# Tuning a minibinder against a Pseudomonas DUF1652 protein

The target is a DUF1652 domain-containing protein from Pseudomonas, or possibly one domain of it. The site is mostly helical, with neighbouring loops, and mixes hydrophobic, polar and charged side chains.

Target sequence: MFLSALELRNIIESSFLPKRCQCSLTPDLLMSVKVFADGQTDQVDLLATGIDAKSLTSSREINNLIAGLRTDMQQRAEMQPLHPDRQAL

The binder is an 89-residue miniprotein that meets the site with helices 1 and 4.

Starting sequence: SEELRTLLIILFLLFQAAARGDRDGFDEQLERLRSLAKSSEGDLRPEAEYMLKVAERYAEAWKRSGEPPEEAYNELGDEFDRFLEENFS

Predicted complex (target, then binder):
């Protein structure tokens, strides 16, 4: 299976809609995925770098990557509440 | 083609929804697939119609078992990998 960089980017970015997502690839096929918070903001819900896109040779590998990214994003959101409880000292 | 790229994205999103047990997301993509199969022309139409039947078989297996059955999921993945090999290799 030989998806183009454009096709792979489109799949990754579509997978996080309605959240805005930027997927980039280097010439060496190292992939970065940035998923932004809801709304009109540059706040980031997920940043994953150093993903080896050369290893993404089947639909299952691509979908496993996306499932892992979704899980990581959800876990980060659950650990970073909008209103931190820490008291100012 | 544009329609082939759209079919590719629908199938990835459908497979992702199946993998995470998201029936509402799966049904949304299934409806997009139905619409695409109806509107497609030429050589793409038989492929879209075939993949629609594959996805509908999976949807029925899910309904019967109350959760995504592993064997039906693997069959969906095998058919999607065949689709990729025939259309993008």

All structures and binding outcomes here come from computer prediction rather than measurement. Each variant is built from, and compared with, the working design, meaning the best so far.

## R20A and G77Y

Q: Do R20A and G77Y make a better or a worse binder?

A: Neither; predicted binding stays comparable. Ala20 removes a positive charge from helix 1 near target Arg70, and Tyr77 on helix 4 leans against target Arg60. Binder Gln16 gains hydrogen bonds while binder Phe15 loses packing, so the effects may cancel. Neither substitution is kept.

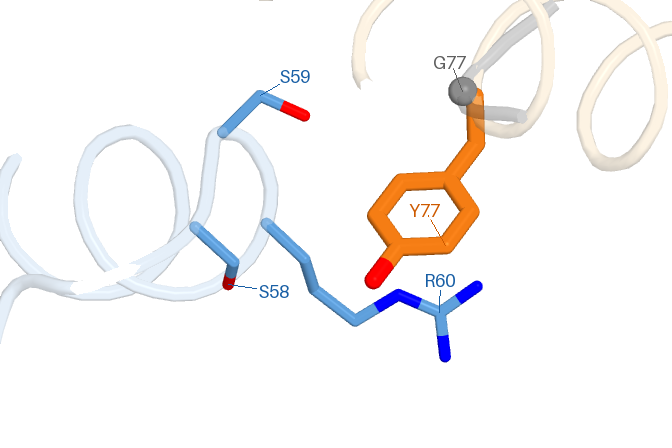
G77Y beside target Ser58, Ser59 and Arg60, with the old side chain gray, the new one orange and target residues blue. Only one of the repeated predictions is pictured each time, with dashes for its possible hydrogen bonds; the description keeps to bonds found in a majority of the models.

## D81P and F88T

Q: What do D81P and F88T do to affinity?

A: They lower predicted affinity sharply and are dropped. On helix 4, Asp81 originally hydrogen-bonds to target Ser59, including its backbone, and Phe88 rests against target Leu3 and Glu7. The variant cannot be placed reliably. Proline may distort the helix and threonine offers less hydrophobic surface, so either could be responsible.

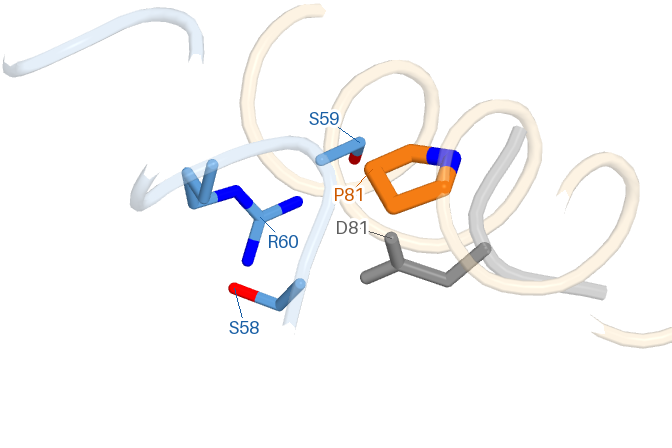
D81P, overlaid on the earlier design's pose, with target Ser58, Ser59 and Arg60.

## Q16D

Q: How does Q16D stack up against the working design?

A: Behind it in predicted binding, so Gln16 stays. This helix 1 glutamine hydrogen-bonds to target Ser15 and lies against target Ile66. Aspartate trades those contacts for a salt bridge to target Arg70, which apparently falls short in this background.

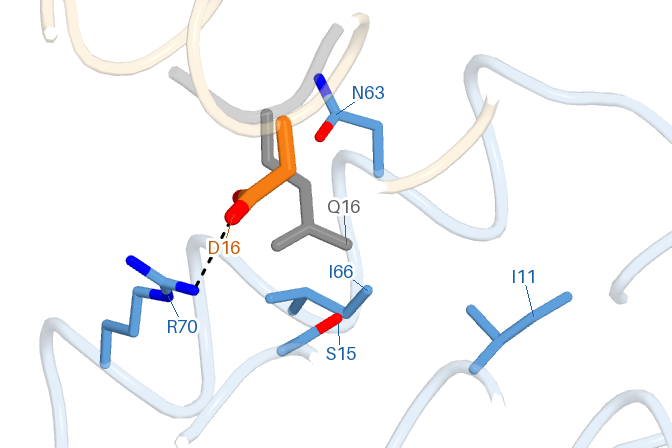
Q16D with target Ser15, Ile66 and Arg70.

## I9V and G77A

Q: Is the binder better or worse with I9V and G77A?

A: It is predicted to be comparable, and neither is kept. Before and after, binder position 9 only grazes target Ser14, and position 77 only brushes target Ser59 and Arg60. Small changes at such marginal contacts probably matter little.

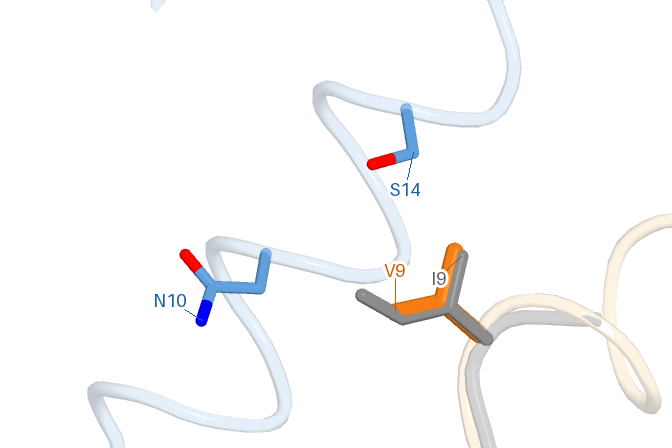
I9V near target Asn10 and Ser14.

## R5L

Q: What does R5L do to affinity?

A: It raises predicted affinity and joins the working design. Arg5 on helix 1 has no lasting contact with the target, whereas Leu5 settles against target Glu7 and Asn10. Even polar side chains have carbon stems, which a helix-friendly leucine can plausibly cover.

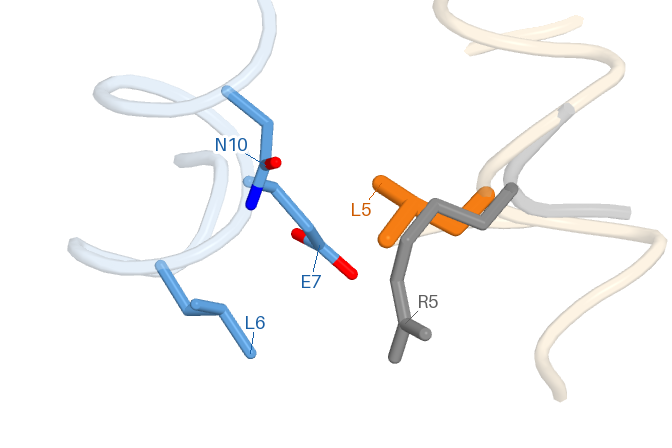
R5L with target Leu6, Glu7 and Asn10.

## Y73I

Q: How does Y73I compare with the working design?

A: Roughly level in modelled binding, so Tyr73 stays. Neither side chain at this helix 4 position engages the target consistently here, which may explain the indifference.

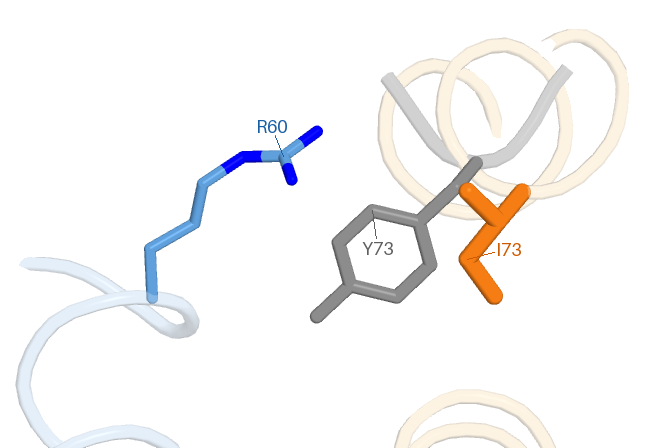
Y73I and target Arg60.

## F80L and L84I

Q: Do F80L and L84I make a better or a worse binder?

A: A better one, by prediction, and both carry forward. On helix 4, Leu80 keeps phenylalanine's contact with target Ser59, while position 84 shifts from target Met1 and Ser59 to the hydrophobic Phe2 and Leu3. Binder Tyr73 also gains a hydrogen bond to target Asn63. The helix may sit more snugly, though neither substitution can take sole credit.

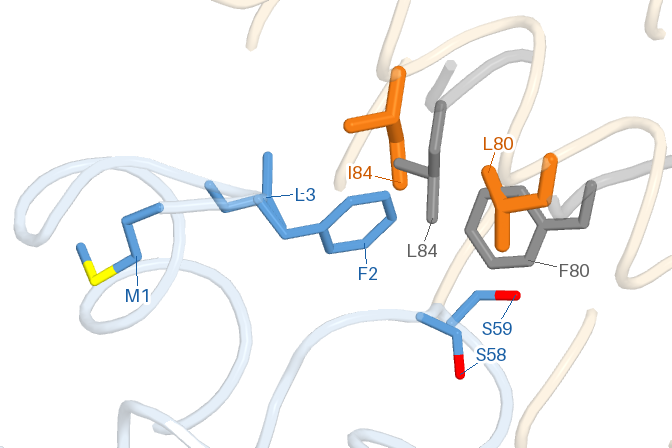
L84I and F80L with target Met1, Phe2, Leu3 and Ser59.

## A19S and E71R

Q: What happens to affinity with A19S and E71R?

A: Predicted affinity holds steady, and neither is kept. Ser19 on helix 1 turns a faint contact with target Asn63 into a hydrogen bond, but a backbone hydrogen bond between that residue and binder Phe15 disappears, perhaps an even trade. Binder position 71 has no regular target partner with either charge.

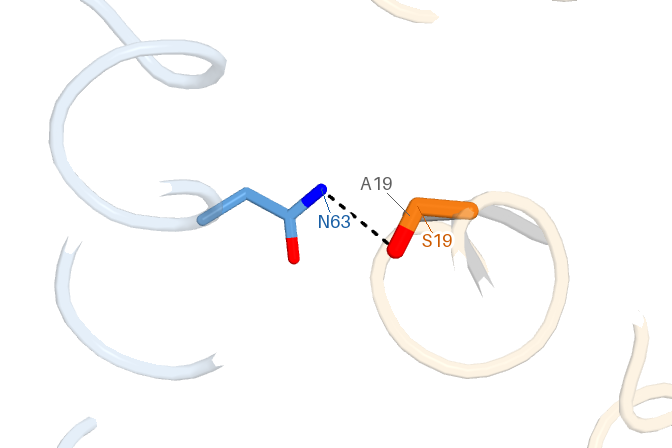
A19S beside target Asn63.

## F12W and D81S

Q: How does the variant with F12W and D81S measure up?

A: Far behind in predicted binding, so it is discarded. Binder Phe12 normally nestles against target Ile11, Ser59 and Ile62, and binder Asp81 hydrogen-bonds to that same serine. Tryptophan may be too bulky, or Ser81 too short, but the variant has no dependable bound structure to inspect.

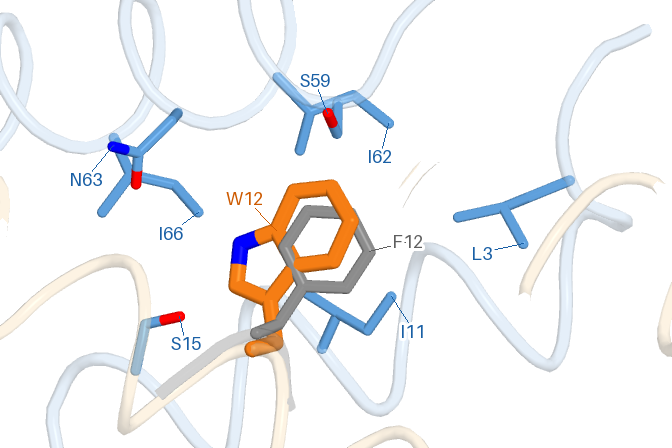
F12W among target Ile11, Ser59 and Ile62.

## Q16D in the updated working design

Q: Does Q16D now make a better or a worse binder?

A: Neither; predicted binding is comparable, and Gln16 stays. Aspartate again swaps target Ser15 and Ile66 for a salt bridge with Arg70. Binder Ile9 now gains contact with target Ile11, but the contacts do not clearly explain the milder outcome.

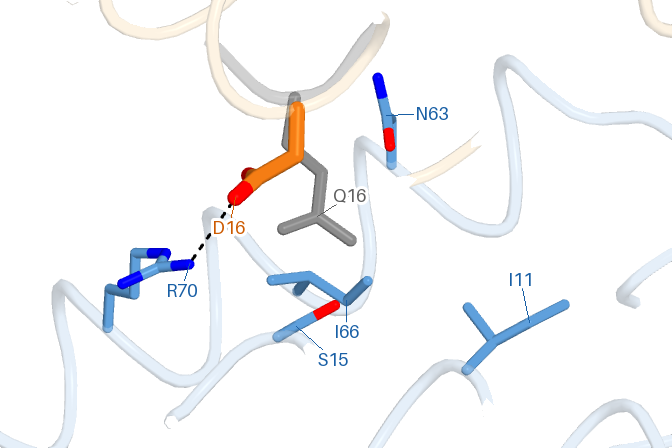
Q16D alongside target Ile11, Ser15, Ile66 and Arg70.

## I9V

Q: What does I9V alone do to affinity?

A: Nothing meaningful in the prediction, so Ile9 stays. Valine rests against target Asn10, where isoleucine only skims Asn10 and Ser14. This helix 1 position seems to accept either branched side chain.

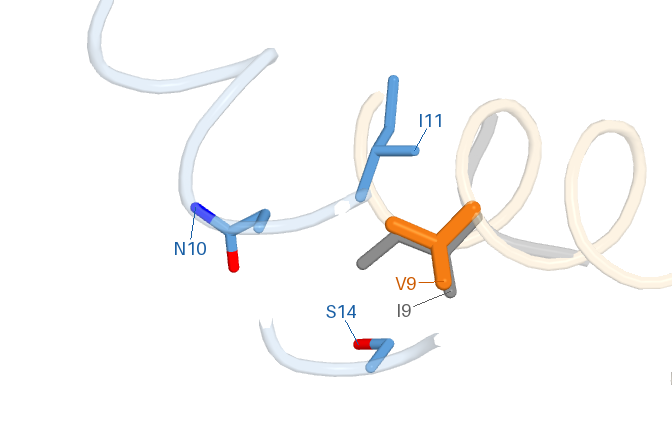
I9V with target Asn10, Ile11 and Ser14.

## L8V and Q16I

Q: Where do L8V and Q16I leave the binder relative to the working design?

A: Behind it in computed binding, and both are dropped. On helix 1, the shorter Val8 keeps target Ile11 but loses Glu7. Binder Ile16 still touches target Ile66 but gives up the hydrogen bond to Ser15. Either loss could account for the decline.

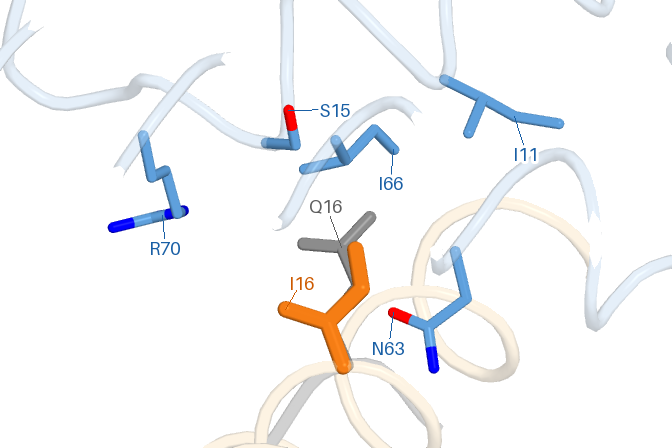
Q16I with target Ser15, Asn63 and Ile66.

## Q16L and S89I

Q: Is the binder better or worse with Q16L and S89I?

A: Worse, as modelled, so neither is kept. Binder Leu16 lies against target Asn63 and Ile66, and the terminal Ile89 reaches target Phe2, where serine only grazed Met1. This packing may not repay the lost hydrogen bonds to target Ser15 and Asn63, or binder Leu5's lost contact with target Asn10.

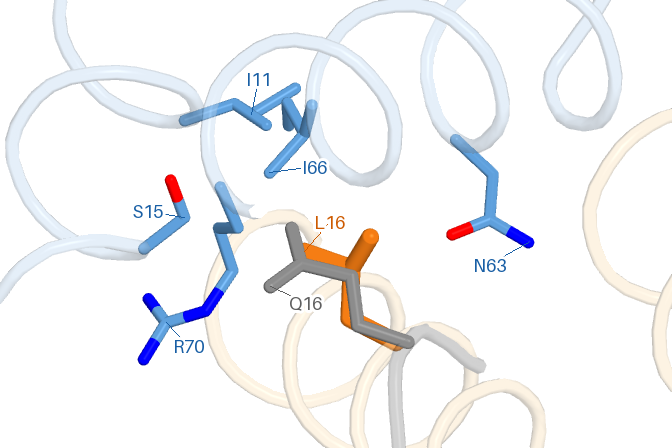
Q16L with target Ser15, Asn63 and Ile66.

## F12M and Y73F

Q: What do F12M and Y73F do to affinity?

A: They raise predicted affinity, and both enter the working design. Binder Met12 touches target Ile11, Ser59 and Ile62, just as phenylalanine does, and binder Leu13 regains target Ser15. Binder Phe73 gives up tyrosine's hydrogen bond to target Asn63. Flexible methionine may fit more comfortably, but the contacts neither explain the gain nor separate the substitutions.

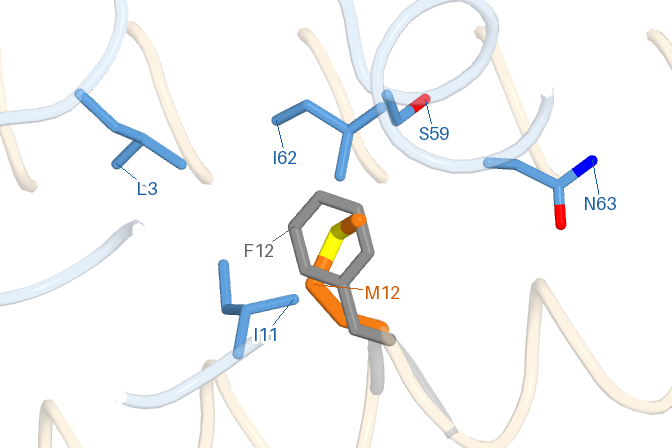
F12M among target Ile11, Ser59 and Ile62.

## F15S and F73Y

Q: How do F15S and F73Y stack up against the working design?

A: Roughly level in predicted binding, and neither is kept. On helix 1, Ser15 replaces phenylalanine's packing against target Ser59, Arg60 and Asn63 with a hydrogen bond to Asn63. Binder Tyr73 bonds there too, and binder Asp78 and Asp81 form salt bridges to target Arg60. These polar gains may offset the missing ring.

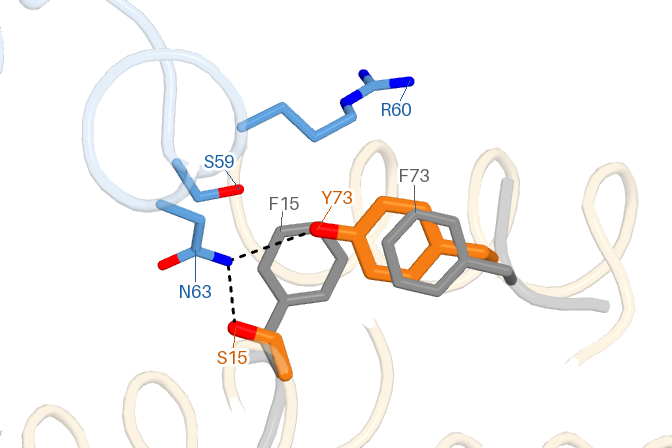
F15S and F73Y with target Ser59, Arg60 and Asn63.

## F15Y

Q: Does F15Y make a better or a worse binder?

A: Neither; expected binding is comparable, so Phe15 stays. Both rings cover target Ser59, Arg60 and Asn63, and the added hydroxyl appears to find no partner on the target.

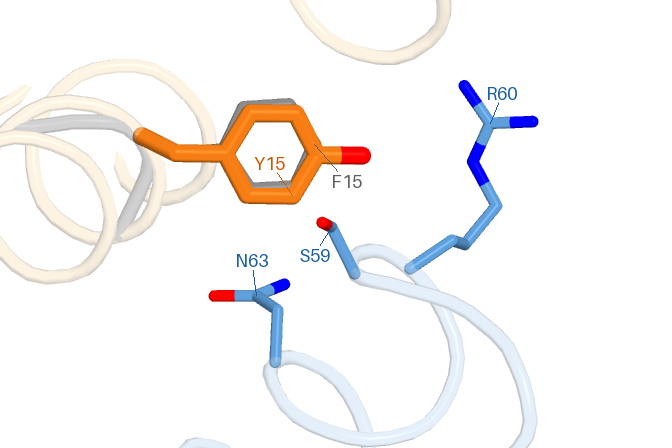
F15Y with target Ser59, Arg60 and Asn63.

## The final design

The best design carries R5L, F12M, Y73F, F80L and L84I. It is predicted to bind far better than the start, with a confidently modelled interface.

Final sequence: SEELLTLLIILMLLFQAAARGDRDGFDEQLERLRSLAKSSEGDLRPEAEYMLKVAERYAEAWKRSGEPPEEAFNELGDELDRFIEENFS

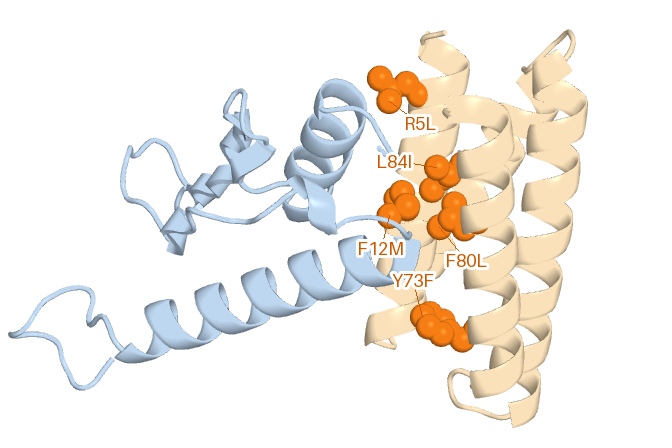
The final complex, with the target pale blue, the binder pale orange and side chains that differ from the start as orange spheres.

## What this target wants

The predictions favor a hydrophobic face on binder helix 1: leucines at 5 and 8 along target Glu7, Asn10 and Ile11, and methionine at 12 against target Ile11 and Ile62. Leu5 helps on its own, while Met12's gain is shared with Phe73. At binder position 16, glutamine is the safest choice tried, combining a hydrogen bond to target Ser15 with packing against Ile66.

On helix 4, they favor Leu80 and Ile84 together, meeting target Ser59, Phe2 and Leu3, while retaining binder Asp81's hydrogen bonds and Phe88's packing. Binder positions 9, 15, 73 and 77 look more tolerant.

The combinations most worth avoiding are D81P with F88T and F12W with D81S. Both sharply weaken predicted binding and both remove Asp81, which suggests, without proving, that its hold on target Ser59 anchors the interface.